Engineer: This site on an acetyltransferase from Bacillota mixes tyrosine rings and aliphatic side chains with glutamates, glutamines and exposed backbone. A binder has to cover the greasy parts without stranding polar groups that would otherwise bond to water. Ours is a 67-residue minibinder.

The target is: MEDKLEYKITYGKENFTDARLIRQHVFVEEQGFENEFDEIDEYAYHLVIYQNDKAIATGRMYEKDQETMILGRIATIKECRKIGLGSKIVLRLENEAKQLGYITTQLSAQQRAQGFYEKLGYQTQGEVYYDEWCPHVTMEKLL

The starting binder is: SRERLLALLRELRRAKREAFPNSTSEFFRELTRGIFSGRITSPEDMERALRESGDYDALAVLEAIRQ

The two are predicted to dock like this:
């Protein structure tokens, strides 16, 4: 059995602090995004992975329509990035979306992460576009 | 339990999509919030929340599922 990894899913801004702090560190402080937090957090599911009671990774998902969940804000704290937590976040969110009755997940991947999502079964949808300075591509998977 | 309520929510979402394919799913946000916060602990709580939110399409489907 791996170290004690615990998964918590919350909805909206109840118990949002750990997800917010990870996103602040990774996206704002490390990557320089200025518009990280938005109103979608009020209507999103937030997953946080804990190791020995420390929040080490997060991701969110929210409904696009009755069939499609949008995944995003997937981040792992720097010291924990070599142990596959990104895939664990994505796969757990996919399973939760499936349990809630959605049949498709979509995401906006940073272009350099495209290969990571392709290994998880995602396919690109359309062309590269920029979110601030960072190139992105829309990707989709049928659950 | 939360597991049972989430299973009911899943069935409700699926059945509503089949019965009312053009209906909004916006009101399910209140159900989800209630389940995760503990304010919704029973199917009766879910039914009340649907009435309060005004999602009468979902309410009709829930009532049919529970018969």
């Amino acid at each position: 059995m791996e170290d004690k990894l615990e998964y918590k899913i919350t909805y909206g801004k109840e118990n949002f602090t750990d997800a917010r702090l990870i996103r602040q560190h990774v996206f704002v402080e490390e990557q320089g995004f200025e518009n990280e937090f938005d109103e979608i957090d009020e209507y999103a599911y937030h997953l946080v992975i804990y190791q020995n009671d420390k929040a080490i990774a997060t991701g969110r998902m929210y409904e696009k329509d009755q069939e499609t969940m949008i995944l995003g804000r997937i981040a792992t704290i720097k010291e924990c990035r070599k142990i596959g937590l990104g895939s664990k976040i994505v796969l757990r969110l996919e399973n939760e979306a499936k349990q809630l009755g959605y049949i498709t997940t979509q995401l906006s991947a940073q272009q350099r992460a495209q290969g990571f999502y392709e290994k998880l079964g995602y396919q690109t949808q359309g062309e590269v576009y920029y979110d601030e300075w960072c190139p992105h591509v829309t990707m989709e998977k049928l659950l | 339990s939360r597991e049972r309520l989430l299973a009911l929510l899943r069935e409700l979402r699926r059945a509503k999509r089949e019965a009312f394919p053009n209906s909004t799913s916006e009101f399910f946000r209140e159900l989800t919030r209630g389940i995760f916060s503990g304010r919704i602990t029973s199917p009766e709580d879910m039914e009340r929340a649907l009435r309060e939110s005004g999602d009468y399409d979902a309410l009709a489907v829930l009532e049919a599922i529970r018969q």

Analyst: All structures and outcomes here are computed rather than measured, reflecting how a structure prediction model rates each variant's interface.

Engineer: Does the binder change R33W favour or disfavour binding?

Analyst: It disfavours predicted binding. An arginine in helix 2 becomes a bulky aromatic, but neither the start nor this variant docks reliably, so contacts cannot explain the result.

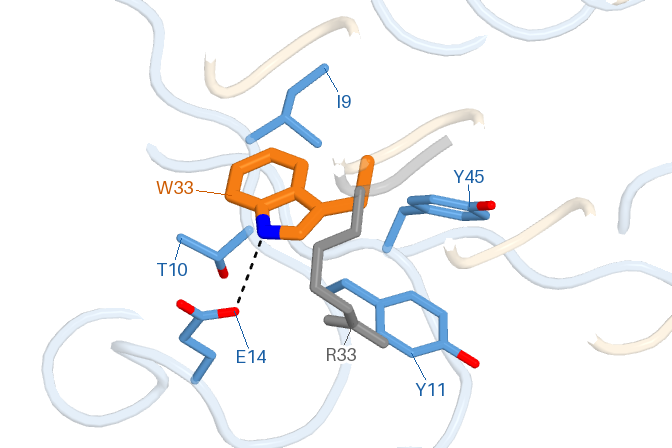
R33W, with the old side chain gray, the new one orange, and target residues including Y11, E14 and Y45 blue. Throughout, dashed lines are the polar contacts of just the one model drawn; only those that persist from model to model count as bonds in the text.

Engineer: True or false: S25D with F36K changes binding very little.

Analyst: False; modelled binding deteriorates. A binder loop gains a negative charge and helix 2 trades a ring for a positive one. With no dependable pose, I cannot divide the blame.

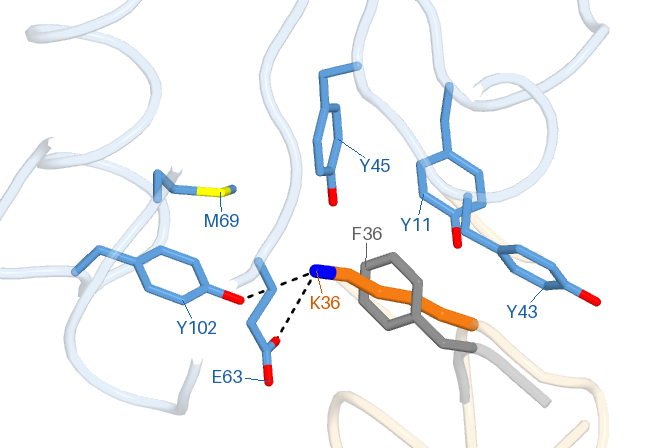
F36K with target residues including Y11, Y43, Y45 and E63.

Engineer: Suppose F36L were present. Would this be a poorer binder?

Analyst: Yes, it is predicted to be poorer. Leucine keeps the position hydrophobic, so the ring's size or shape may matter, though the binder's placement remains uncertain.

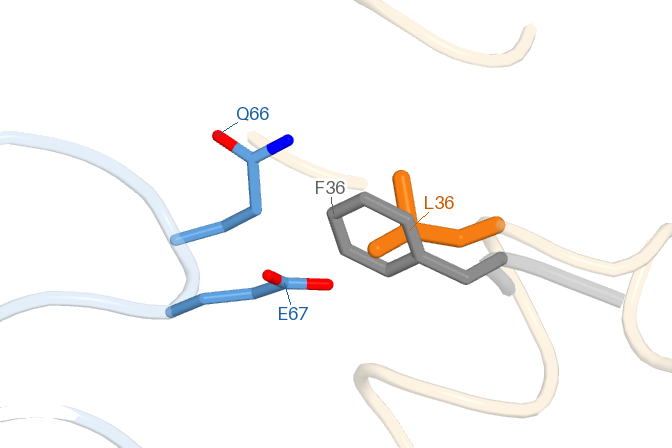
F36L with target Q66 and E67, the old binder laid onto the new pose.

Engineer: Is L6R with R39A deleterious?

Analyst: Yes, deleterious in the prediction. Helix 1 gains a charge and the loop after helix 2 loses one. No trustworthy interface emerges to show which matters.

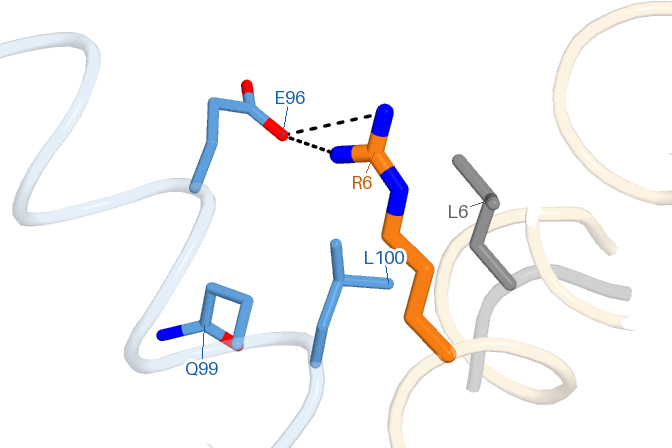
L6R with target E96, Q99 and L100.

Engineer: With F36I, does the binder become less sticky toward the target?

Analyst: Yes, less sticky as modelled. Isoleucine branches close to the backbone and offers no flat aromatic face, but the docking is too uncertain to establish a cause.

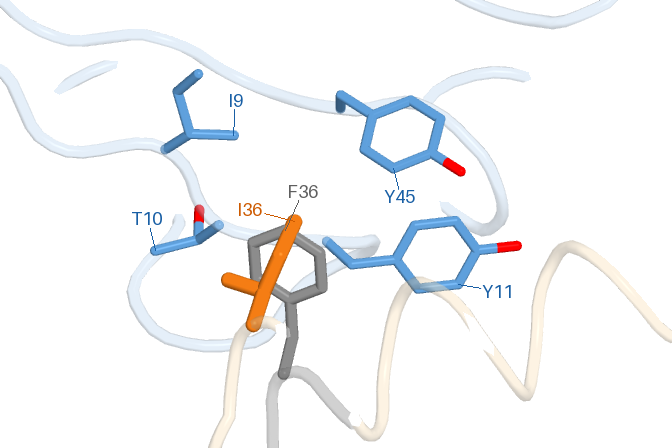
F36I with target I9, T10, Y11 and Y45.

Engineer: Is R29V likely to gain or lose affinity?

Analyst: It is expected to lose affinity. A long, charged side chain in helix 2 becomes short and nonpolar, again without reliable contacts to interpret. The start remains the incumbent.

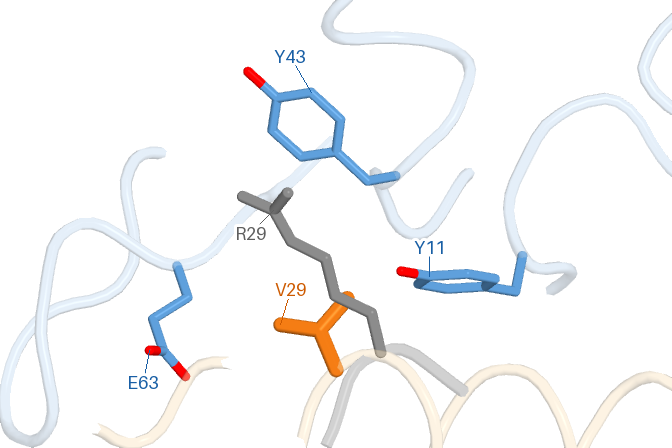
R29V with target Y11, Y43 and E63.

Engineer: Comment on whether R10F favours binding.

Analyst: It strongly favours predicted binding and becomes the incumbent. The binder now takes a well-defined pose, with F10 in helix 1 resting against target L100 and Y102. That leucine and tyrosine plausibly suit a neutral ring better than a charged group, although the gain could come from removing arginine as much as from adding phenylalanine.

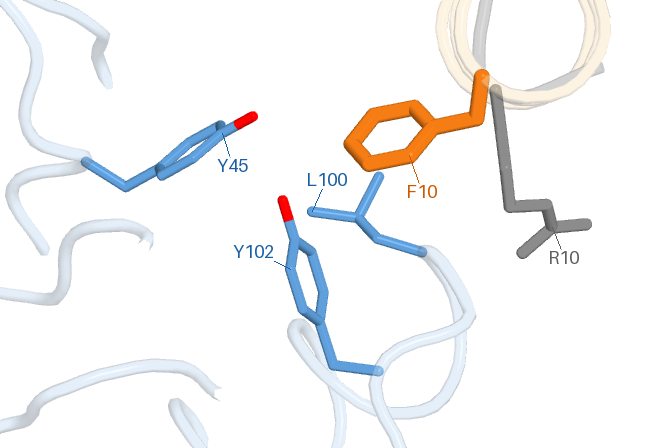
R10F with target Y45, L100 and Y102, the old binder laid onto the new pose.

Engineer: True or false: added to this incumbent, R29I makes little difference.

Analyst: False; computed binding deteriorates sharply. Binder R29 lies against target Y43, and with isoleucine the defined pose disappears. Arginine can lay its long chain and flat, positive tip along a tyrosine ring, which may be what both isoleucine and valine lack.

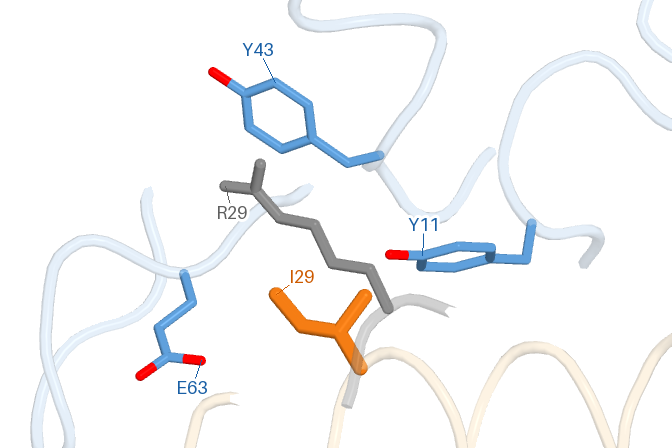
R29I with target Y11, Y43 and E63.

Engineer: Suppose R29W and R33H were present. Would the binder be poorer?

Analyst: Yes, far poorer in the model. In the incumbent, R29 meets target Y43, while R33 leans on target Y11 and hydrogen-bonds to the backbone of target E42. With rings at both positions, no reliable docking remains. Either change could be responsible.

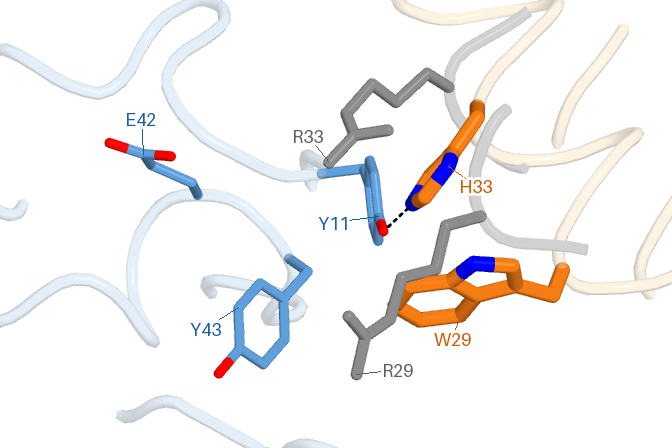
R29W and R33H with target Y11, E42 and Y43.

Engineer: Is S37H deleterious to binding?

Analyst: Yes, it is predicted to be severely deleterious. S37 in helix 2 only grazes target E14, yet histidine leaves the whole pose uncertain. Crowding is possible, but so slight a contact does not explain so large a loss.

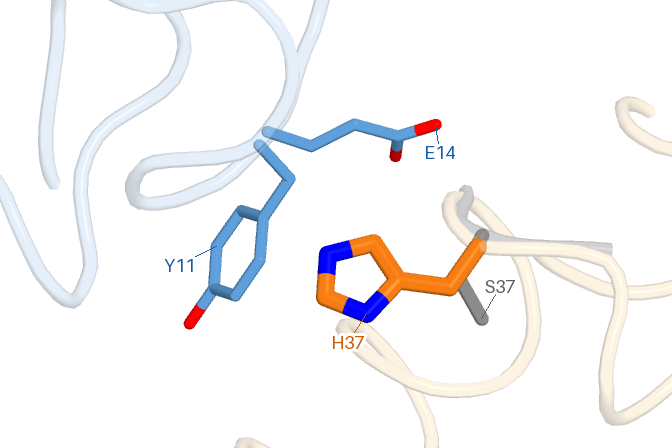
S37H with target Y11 and E14.

Engineer: With R29Y and S37N, does the binder become less sticky?

Analyst: Yes, less sticky by prediction. Binder Y29 still meets target Y43, and N37 sits more fully against target E14 than serine does. Losing a positive charge near an acidic surface may cost something, but the contacts show no obvious defect and this round does not separate the changes.

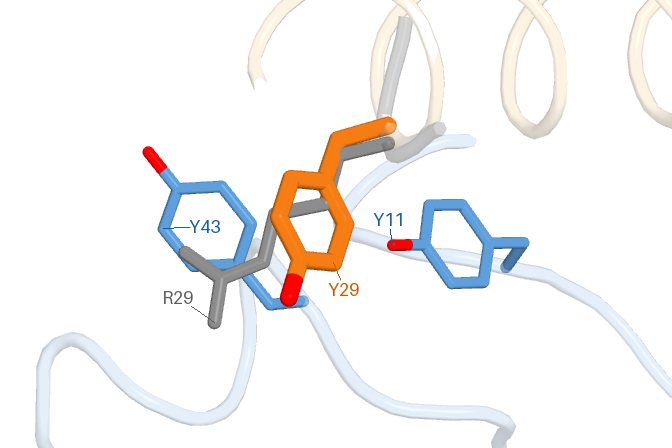
R29Y with target Y11 and Y43.

Engineer: Assess whether R13N gains or loses affinity.

Analyst: It is expected to lose a great deal. R13 in helix 1 forms a salt bridge with target E63 and rests against target Q66. Asparagine is neutral and much shorter, so it probably cannot replace those interactions, and the variant has no settled placement.

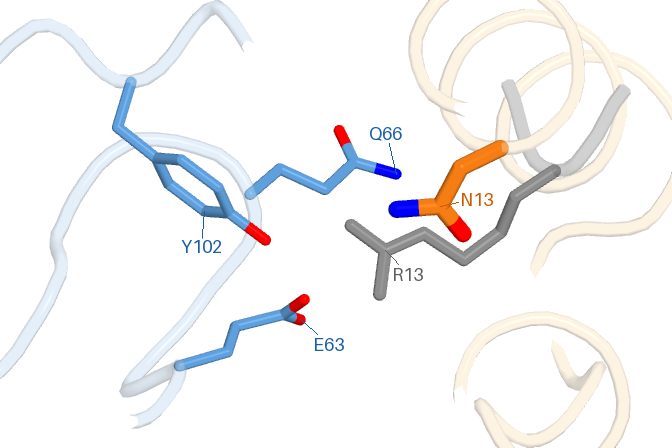
R13N with target E63, Q66 and Y102.

Engineer: Does R33M favour or disfavour binding?

Analyst: It strongly disfavours modelled binding, and the pose becomes unreliable. Methionine can mimic arginine's hydrocarbon stretch against target Y11, but cannot donate a hydrogen bond to the backbone of target E42. That suggests the polar tip matters.

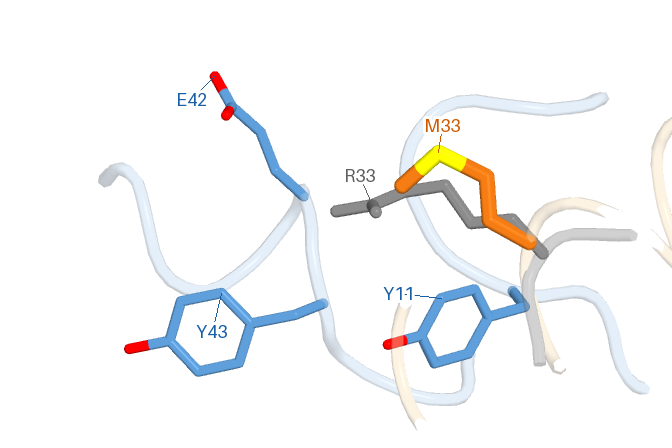
R33M with target Y11, E42 and Y43.

Engineer: True or false: F10G changes binding very little.

Analyst: False; predicted binding improves, and G10 is carried forward. Where phenylalanine presses on target L100 and Y102, glycine only brushes target Q99, L100 and G101, and the pose shifts. Binder R13 gives up its salt bridge to target E63 and its contact with Q66. It now lies against target Y102 and hydrogen-bonds to both that residue and the backbone of L100.

Glycine usually destabilises a helix, but here the freed space may let R13 reach these partners. Since both phenylalanine and glycine outrank the original arginine, I infer that a long, charged side chain is a liability at binder position 10.

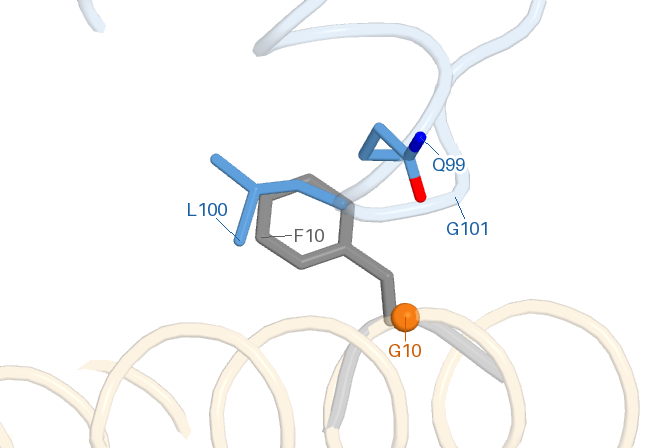
F10G with target Q99, L100 and G101, the old binder laid onto the new pose.

Engineer: Suppose F36Y were added. Would that make a poorer binder?

Analyst: Yes, a poorer one as computed. Binder F36 covers I9, T10, Y11 and Y45 on the target's strands. Tyrosine keeps the others but loses I9. Its hydroxyl may fit this largely hydrophobic patch less well, displacing the ring.

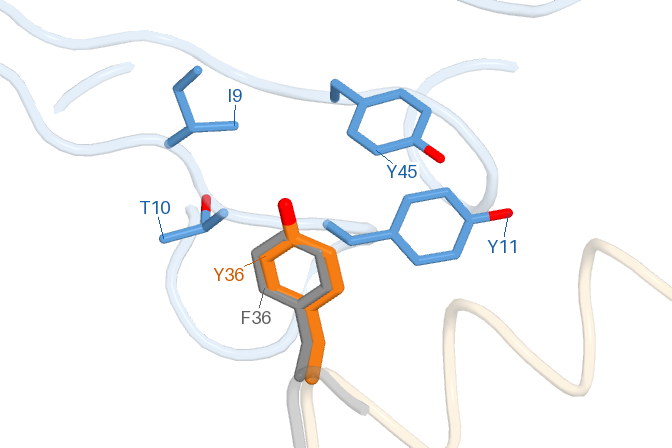
F36Y with target I9, T10, Y11 and Y45.

Engineer: Is S23N together with R33M deleterious?

Analyst: Yes, the prediction is deleterious. The backbone hydrogen bond linking binder loop residue S23 to target Q66 gives way to a faint touch. M33 stays against target Y11 but loses the bond to the E42 backbone. That fits the earlier R33M round, though either loss could contribute here.

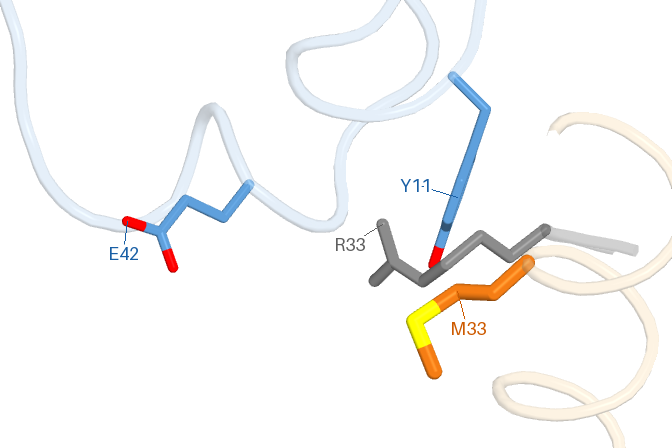
R33M with target Y11 and E42.

Engineer: With T24D and S25N, does the binder become less sticky?

Analyst: No, it is predicted to become stickier, and both changes join the incumbent. Before and after, binder position 24 skims target Q66 while position 25 rests against it. Aspartate and asparagine often stabilise turns, so they may help shape this loop, but the contacts do not explain the gain or assign credit.

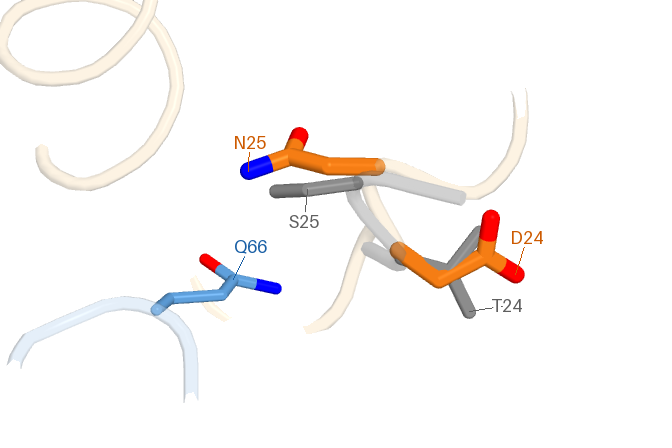
T24D and S25N with target Q66.

Engineer: Is N25S, with D24 retained, likely to gain or lose affinity?

Analyst: It is expected to lose affinity. Serine makes only glancing contact with target Q66, where asparagine sits closely, and a new contact between binder R17 and Q66 apparently does not compensate. This supports N25 when D24 is present, perhaps for its longer reach. Whether D24 itself helps remains open.

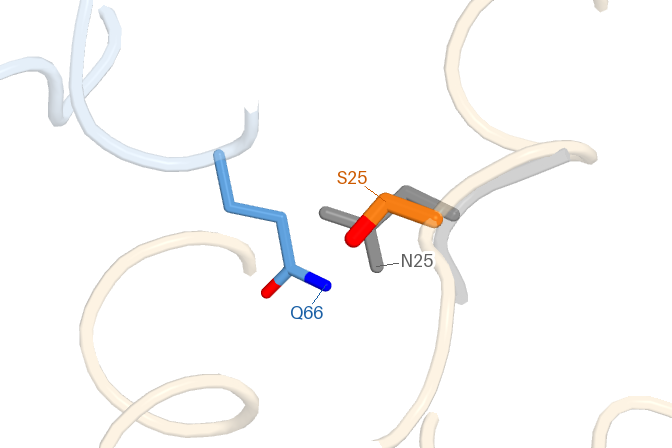
N25S with target Q66.

Engineer: Which design ranks best overall?

Analyst: The one carrying R10G, T24D and S25N relative to the start. Its predicted binding is far better, and its interface is modelled with confidence.

Its sequence is: SRERLLALLGELRRAKREAFPNSDNEFFRELTRGIFSGRITSPEDMERALRESGDYDALAVLEAIRQ

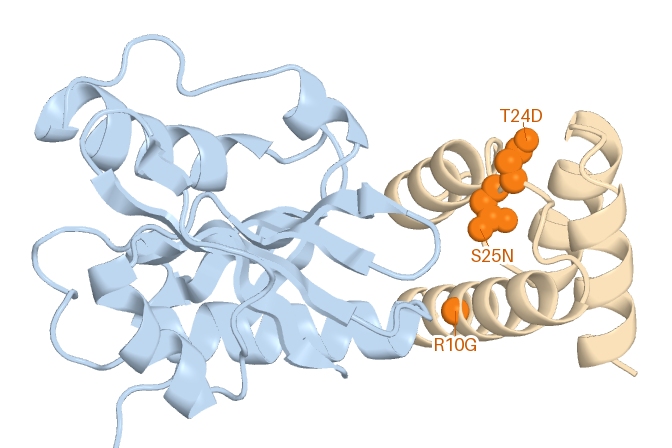
The final complex, with the target pale blue, the binder pale orange, and the side chains that differ from the start as orange spheres.

Engineer: What does this target want from a binder?

Analyst: The predictions favour covering its tyrosines while hydrogen-bonding to its exposed backbone. On binder helix 2, phenylalanine at 36 covers target I9, T10, Y11 and Y45, with binder T32 also meeting Y11 and Y45. Arginine is preferred at 29, against target Y43, and at 33, where it combines contact with target Y11 and a bond to the E42 backbone.

On helix 1, they favour glycine at 10 beside an arginine at 13 that engages target L100, G101 and Y102. Binder L6 also meets target L100, while R14 bonds to the target backbone at K98, and R17 at Q66 and G101, though no round isolates those three binder positions. In the binder loop, S23 and N25 engage target Q66.

The predictions argue against arginine at binder position 10, asparagine at 13, histidine at 37, and leucine, isoleucine or tyrosine at 36. They also disfavour every variant tried that trades R29 or R33 for a hydrophobic or aromatic residue. Despite its many rings, this surface appears to suit side chains that offer both length and a positive, hydrogen-bonding tip.